Engineer: The target is a bacterial DUF2513 domain-containing protein: MICDLNLIRKLILAVEAGPTGYVQDEIEINGYSEEQIGYHAYLLINAGLANGIDVTTIADTSPQWTILHLTSAGHDFADAARDESIWQKATGIAKEKAGNVTLDVMKQILIHLINKTLGFDDS

The starting minibinder is: QPLKAVMKRLRRNAKDAEDLYNSFRRALEDVGEVFGLDEAKDLIDEVDEKYKEIFGPSDDFEEFFDFAEKIKDKADDAIAQ

Structure prediction before any mutation:
Amino acid sequence: MICDLNLIRKLILAVEAGPTGYVQDEIEINGYSEEQIGYHAYLLINAGLANGIDVTTIADTSPQWTILHLTSAGHDFADAARDESIWQKATGIAKEKAGNVTLDVMKQILIHLINKTLGFDDS
Amino acid sequence: QPLKAVMKRLRRNAKDAEDLYNSFRRALEDVGEVFGLDEAKDLIDEVDEKYKEIFGPSDDFEEFFDFAEKIKDKADDAIAQ
């Protein structure tokens, strides 16, 4: 299953928007199946952006996880992803440079764009 | 209730009582690690003992699920402490 960055964005923002430090119920995202959401939760956890619980059963055809909370890196990612202009710029860069868009590439691009916006150059 | 999503997923997707047991048992191990809960070990022991009671041809998913819900409530309460 290919990483759908639209789902990544919606999922991480939904986790952050919750009223509690730990997610208290399932997260549903309109237009995406349970399998897609569970797999993208796995991708976020595997990338170090979230912590959660493996809920993969014997019949599942992909890794399935449920998210409990974001990590510090996850919050940084969500902050960058919330800005539509920054997000669209980052996805454009990722597709041009990488050919396929991966979560690790997006993390690095978003960190770079946020640092640039805040005036934190590496010079 | 941090484990509510776990129970909903397992109810829908676990194939039988054995799959539910293995998946729920693993989820409790993850809870022990994520939340640092010493109680997770005792809860896993309770789950193991209940599964032995149901042991046989496989098939009381609902009885095991109802038991797992009680263990989930204990785990959620411990997390809240």

Analyst: All structures and effects on binding here are computed predictions, not measurements.

Engineer: What happens with binder Lys4 to Glu and Asp19 to Glu?

Analyst: The modelled interface deteriorates sharply, leaving no reliable pose. Lys4 formed a salt bridge with target Asp25, which glutamate could repel. Asp19 hydrogen-bonded to the backbone of target Ile58, where extra length may fit badly. Either change could be responsible.

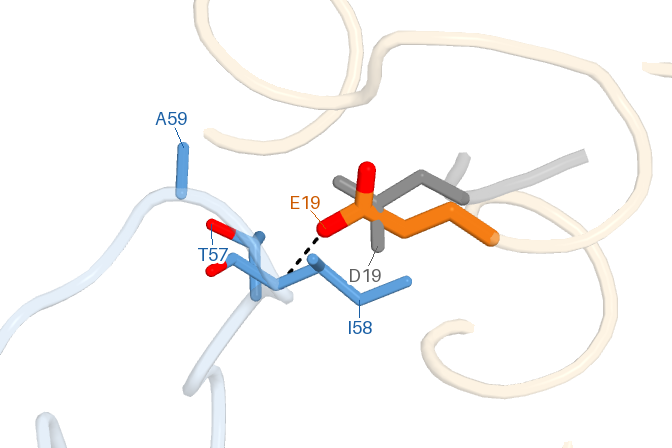
Asp19 to Glu near target Thr57 and Ile58, with the old side chain gray, the new orange and target residues blue. Only one of the repeated predictions is pictured each time, with dashes for its possible hydrogen bonds; a bond that most other predictions lack is treated as absent in the text.

Engineer: And Asn13 to Val?

Analyst: It is a far poorer predicted binder, with no dependable placement. Asn13 hydrogen-bonded to target Glu34, which valine's side chain cannot do.

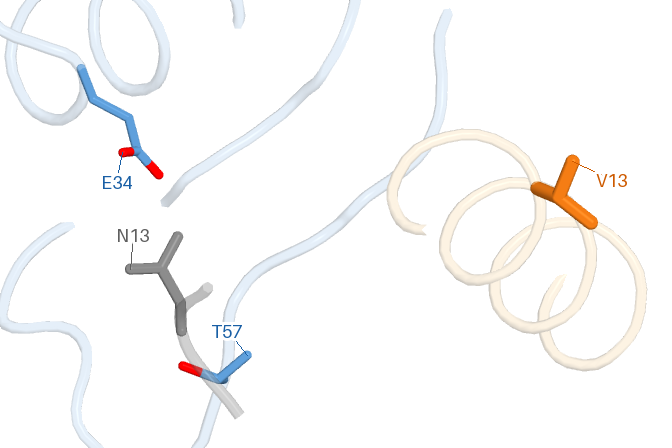
Asn13 to Val, overlaid on the earlier pose, near target Glu34 and Thr57.

Engineer: What about Arg12 to Leu?

Analyst: The calculation strongly disfavors it and cannot settle on a pose. Arg12 made salt bridges with target Glu26 and Glu34, and a hydrophobic side chain probably suits that acidic pair poorly.

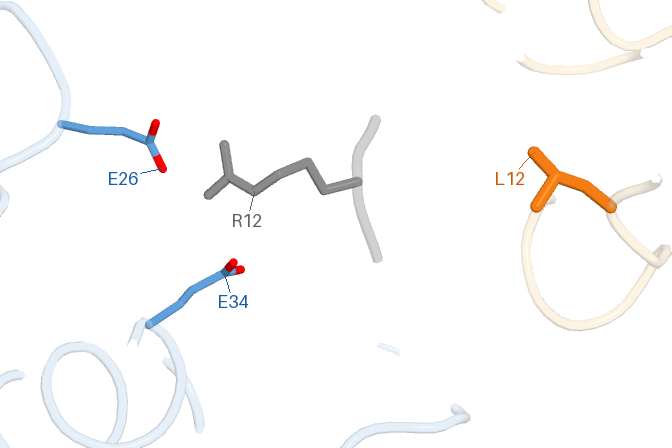
Arg12 to Leu, overlaid on the earlier pose, near target Glu26 and Glu34.

Engineer: Ala27 to Gln, in the second helix?

Analyst: This variant is predicted to bind much more weakly, and its placement is uncertain. Ala27 only grazed target Ile53, so lost contacts explain little. There may be no room for glutamine.

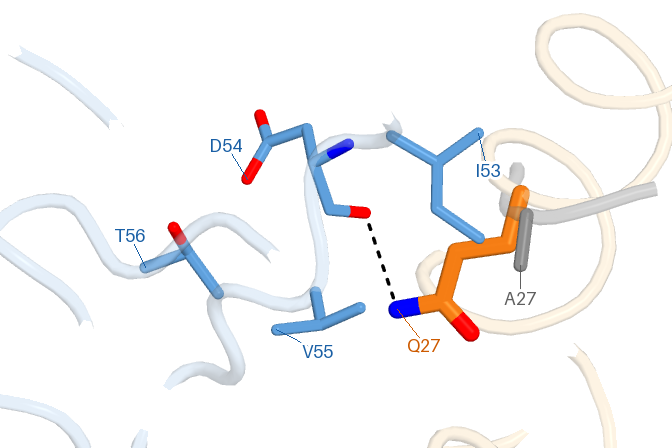
Ala27 to Gln near target Ile53 through Thr56.

Engineer: Arg12 to Val together with Arg26 to Gln?

Analyst: Another much poorer predicted binder, without a credible pose. Besides losing Arg12's salt bridges, it gives up Arg26, which paired with target Asp54 and hydrogen-bonded to the Thr56 backbone. The effects cannot be separated.

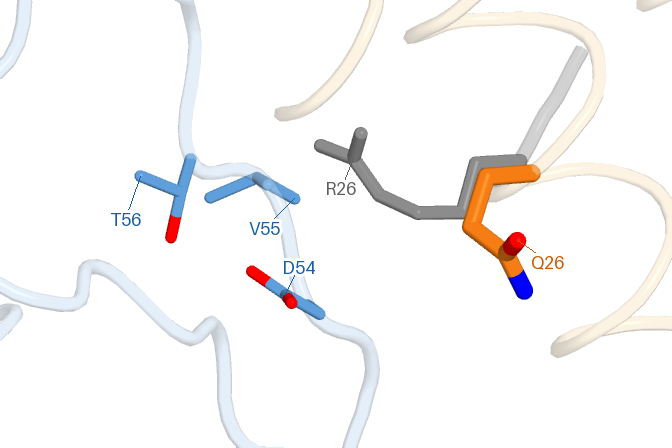
Arg26 to Gln near target Asp54 and Thr56.

Engineer: How does Leu10 to Tyr fare?

Analyst: It is disfavored by the calculation. Tyrosine keeps leucine's contact with target Val55 and adds Thr57, but binder Lys15 leaves target Ile58, and binder Asp30 loses its hydrogen bond to the target's Asp54 backbone. The ring may displace its neighbors.

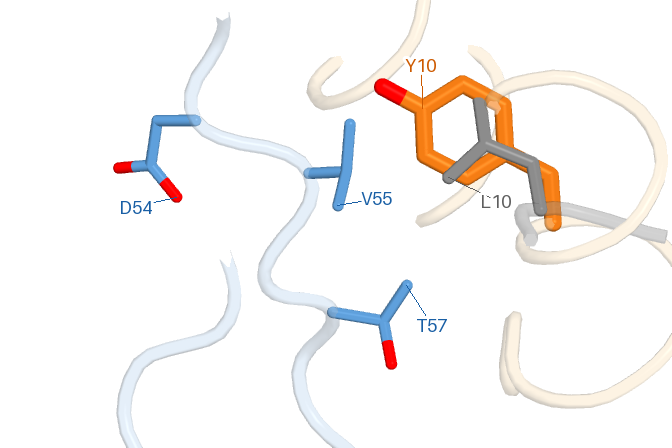
Leu10 to Tyr near target Val55 and Thr57.

Engineer: And Ser23 to Val?

Analyst: The modelled interface improves, making this the incumbent. Serine only brushed target Thr56 and Thr57, whereas valine rests against Val55 and Thr57. Binder Val31 also gains contact with target Ile53. A small hydrophobic group seems to fill spare space here.

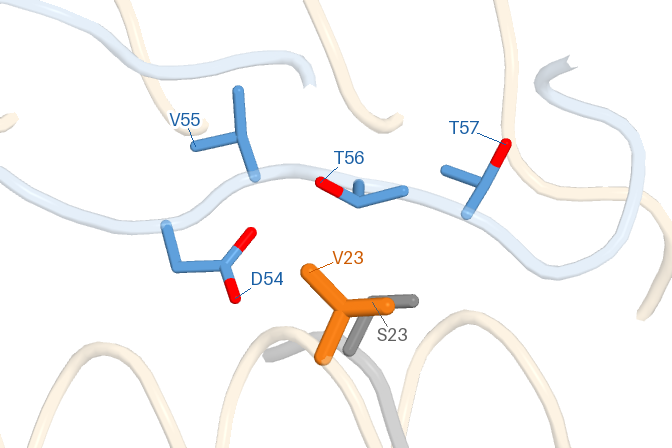
Ser23 to Val near target Val55, Thr56 and Thr57.

Engineer: On that background, Arg9 to Met with Arg12 to Leu?

Analyst: Predicted binding is far weaker, and no pose is trustworthy. Arg9 lay against target Val55, paired with Glu34 and hydrogen-bonded to Gln64. Both salt bridges to Glu34 are now impossible, but Leu12 was already damaging alone, so methionine's share is unknown.

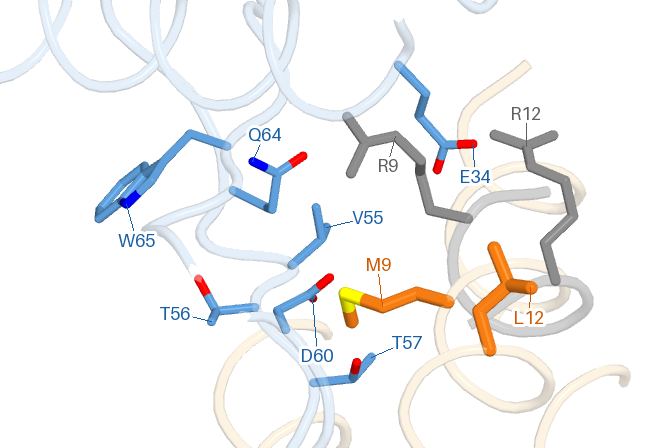
Arg9 to Met and Arg12 to Leu, overlaid on the earlier pose, near target Glu34, Val55 and Gln64.

Engineer: What about Arg9 to Gln alone?

Analyst: It is a poorer predicted binder. Glutamine retains the contact with target Val55 but loses Glu34 and Gln64, perhaps because it is shorter and uncharged.

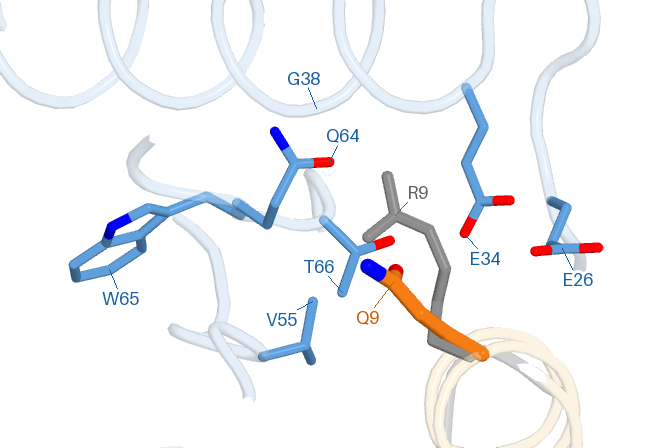
Arg9 to Gln near target Glu34, Val55 and Gln64.

Engineer: And Arg9 to Tyr with Asn13 to His?

Analyst: The calculation favors the pair, which joins Val23 in the incumbent. Tyrosine gives up the salt bridge but lies against target Glu34, Val55 and Gln64 and hydrogen-bonds to Asp60. Histidine preserves asparagine's hydrogen bonds to target Glu34 and Thr57 while adding packing against Glu34. Neither can be credited alone.

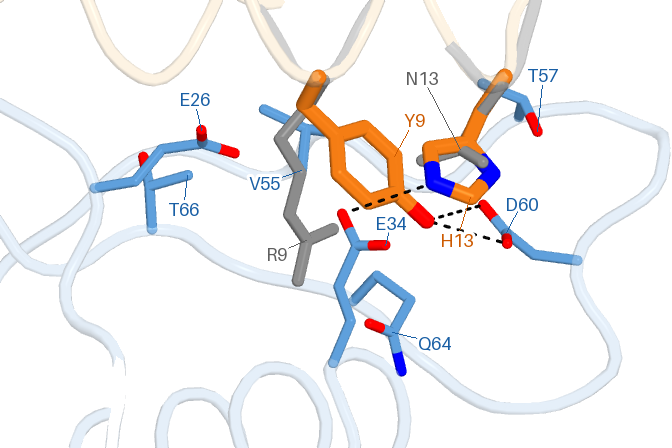
Arg9 to Tyr and Asn13 to His near target Glu34, Val55, Thr57, Asp60 and Gln64.

Engineer: Next, Tyr9 to Ala with Ala14 to Tyr?

Analyst: The modelled interface deteriorates greatly, and the pose becomes doubtful. Alanine cannot replace Tyr9's packing or hydrogen bond. Meanwhile, a ring at loop position 14, which only skimmed target Thr57, might cause crowding. Either could matter.

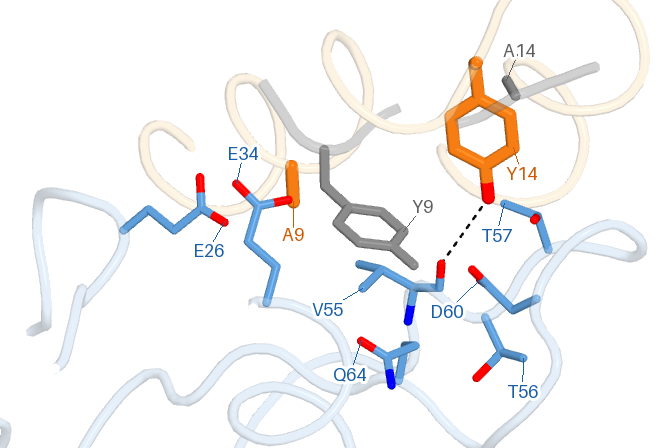
Tyr9 to Ala and Ala14 to Tyr near target Glu34, Thr57 and Asp60.

Engineer: Phe35 to Met?

Analyst: Predicted binding is about the same, so the incumbent stays. Methionine does not maintain phenylalanine's contacts with target Tyr22 and Leu68, but binder Val34 now meets Tyr22, which may compensate.

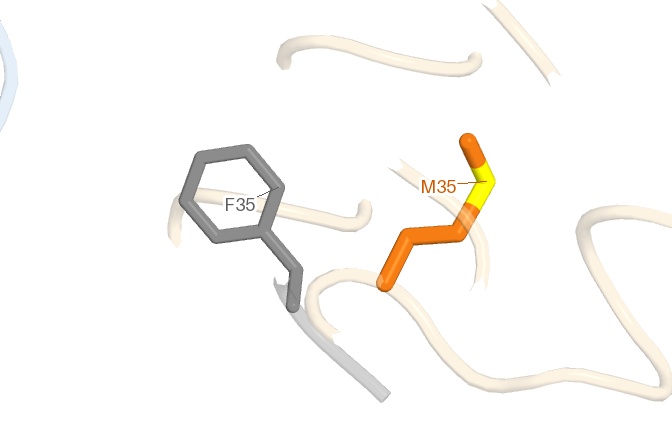
Phe35 to Met, with the old binder overlaid on the new pose and no target residue close enough to draw.

Engineer: What does Asp19 to Tyr do?

Analyst: It is predicted to bind far more weakly, with no convincing placement. Aspartate nestled against target Thr57 and Ile58 and hydrogen-bonded to the latter's backbone. A bulky ring probably cannot reproduce that close fit.

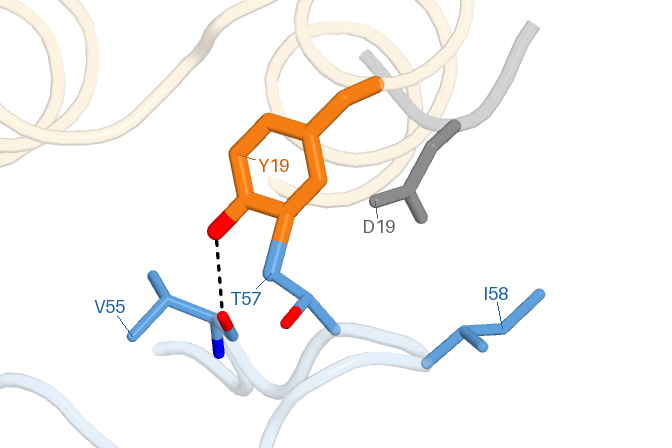
Asp19 to Tyr near target Thr57 and Ile58.

Engineer: Pro2 to Ala, near the binder's N-terminus?

Analyst: That is strongly disfavored by the calculation. Proline only lightly touched target Tyr22, Val23, Gln24 and Leu68, and alanine just grazes Leu68. However, binder Gln1 loses its backbone hydrogen bond to target Gln24, and binder Ile79 leaves target Tyr22. Proline's rigidity may hold this end in place.

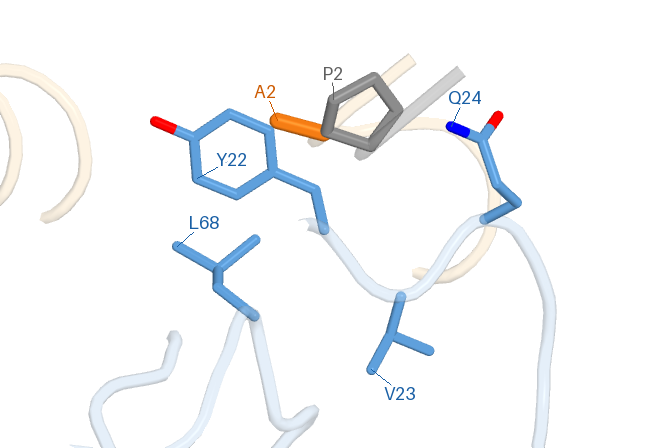
Pro2 to Ala near target Tyr22, Val23, Gln24 and Leu68.

Engineer: And Tyr9 to Phe?

Analyst: The modelled interface deteriorates. The ring keeps its packing but cannot hydrogen-bond to target Asp60, suggesting that the hydroxyl matters. Binder His13 picks up a bond to Asp60 instead, while binder Asp30 loses its bond to the target backbone.

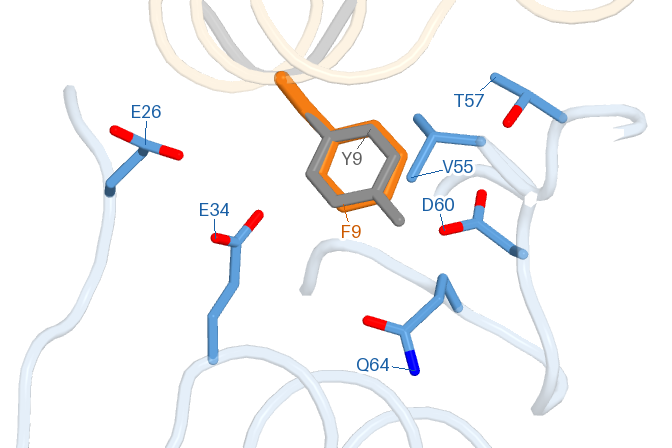
Tyr9 to Phe near target Glu34, Val55, Asp60 and Gln64.

Engineer: Val6 to Ile with Phe35 to Trp?

Analyst: Together they give a poorer predicted binder. Isoleucine keeps target Ile53 and Val55 and adds Thr66, while tryptophan keeps Tyr22 and Leu68 and adds a hydrogen bond to Tyr22. Yet binder Asp30 loses target Ile53 and Asp54. Extra bulk at either position may shift the second helix.

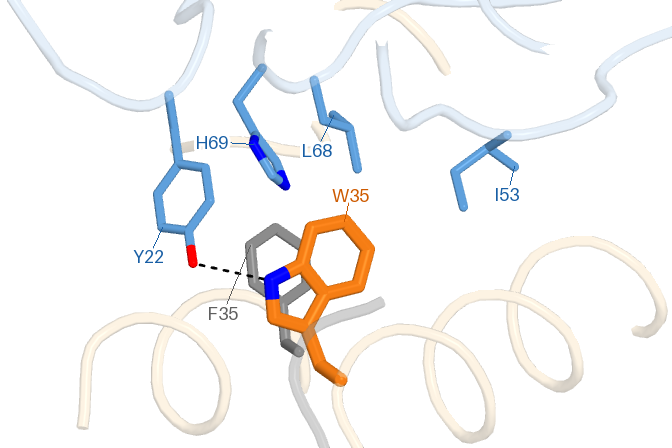
Phe35 to Trp near target Tyr22 and Leu68.

Engineer: What about Arg12 to Glu?

Analyst: It is predicted to bind more weakly. Like charges replace the salt bridges with target Glu26 and Glu34. Binder Lys8 now pairs with Glu26, but binder Lys4 and Ala5 lose packing on that target loop. The contacts don't fully explain why a pose survives here when leucine gave none, though the background differs.

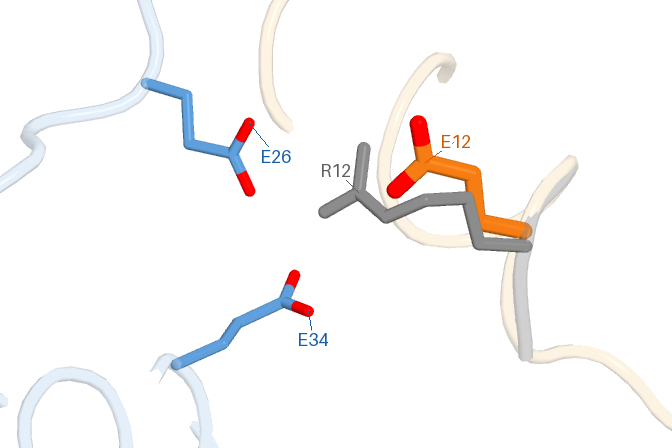
Arg12 to Glu near target Glu26 and Glu34.

Engineer: Phe55 to Lys, in the binder's third helix?

Analyst: This is a better predicted binder and becomes the incumbent. Neither side chain makes lasting contact with the target, so the contacts do not explain the gain.

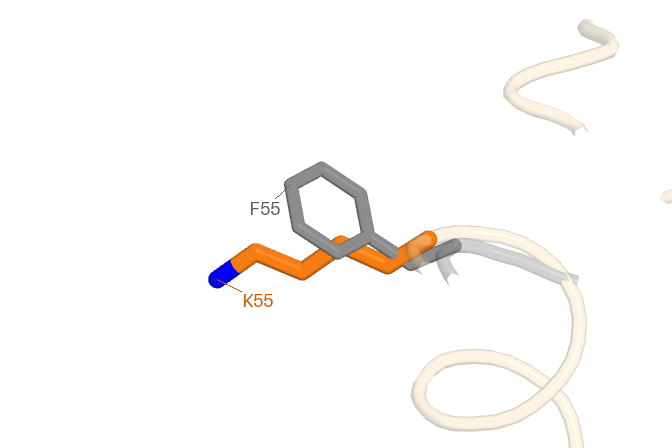
Phe55 to Lys, with no target residue close enough to draw.

Engineer: And Ala5 to Ile?

Analyst: The calculation disfavors it. Alanine sat against target Asp25 and Glu26, whereas isoleucine touches Val23, Gln24, Asp25 and Thr66. Binder Lys4 loses its salt bridge to Asp25, and binder Phe35 leaves target Leu68, suggesting that the larger side chain disturbs the fit.

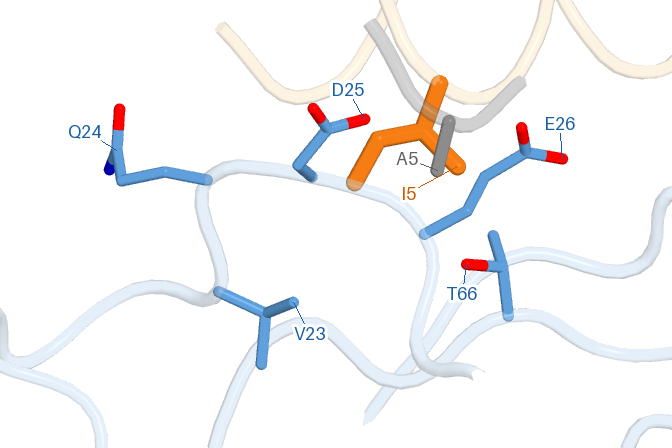
Ala5 to Ile near target Val23 through Glu26 and Thr66.

Engineer: Which design comes out best overall?

Analyst: The one carrying Ser23 to Val, Arg9 to Tyr, Asn13 to His and Phe55 to Lys. It is a far better predicted binder than the start, with a confidently modelled interface.

Its sequence is: QPLKAVMKYLRRHAKDAEDLYNVFRRALEDVGEVFGLDEAKDLIDEVDEKYKEIKGPSDDFEEFFDFAEKIKDKADDAIAQ

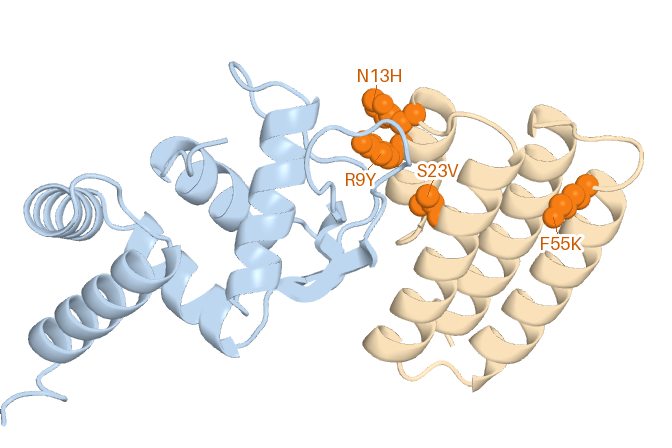
The final complex, with the target pale blue, the binder pale orange and side chains that differ from the start as orange spheres.

Engineer: So what does this target want from a binder?

Analyst: The predictions favor positive charge facing its acidic residues: binder Lys4 and Lys8 at Asp25, Arg12 at Glu26 and Glu34, and Arg26 at Asp54. Only Arg12 has single changes supporting its role. They also favor binder Tyr9, whose ring covers target Val55 while its hydroxyl reaches Asp60, alongside a hydrogen-bond donor such as His13 for target Glu34.

Across target Ile53, Val55 and Thr57, modest hydrophobic side chains do well, namely binder Val6, Leu10, Val23 and Val31. Binder Asp19 and Asp30 supply hydrogen bonds to the target backbone, and Pro2 seems to steady the N-terminus. Binder position 35 tolerates methionine, and Lys55 is favored for reasons that remain unclear.

The predictions argue against hydrophobic or acidic residues at binder position 12, valine at 13, and added bulk at 5, 10, 19 or 27. New contacts from a larger side chain often come at the cost of established ones nearby.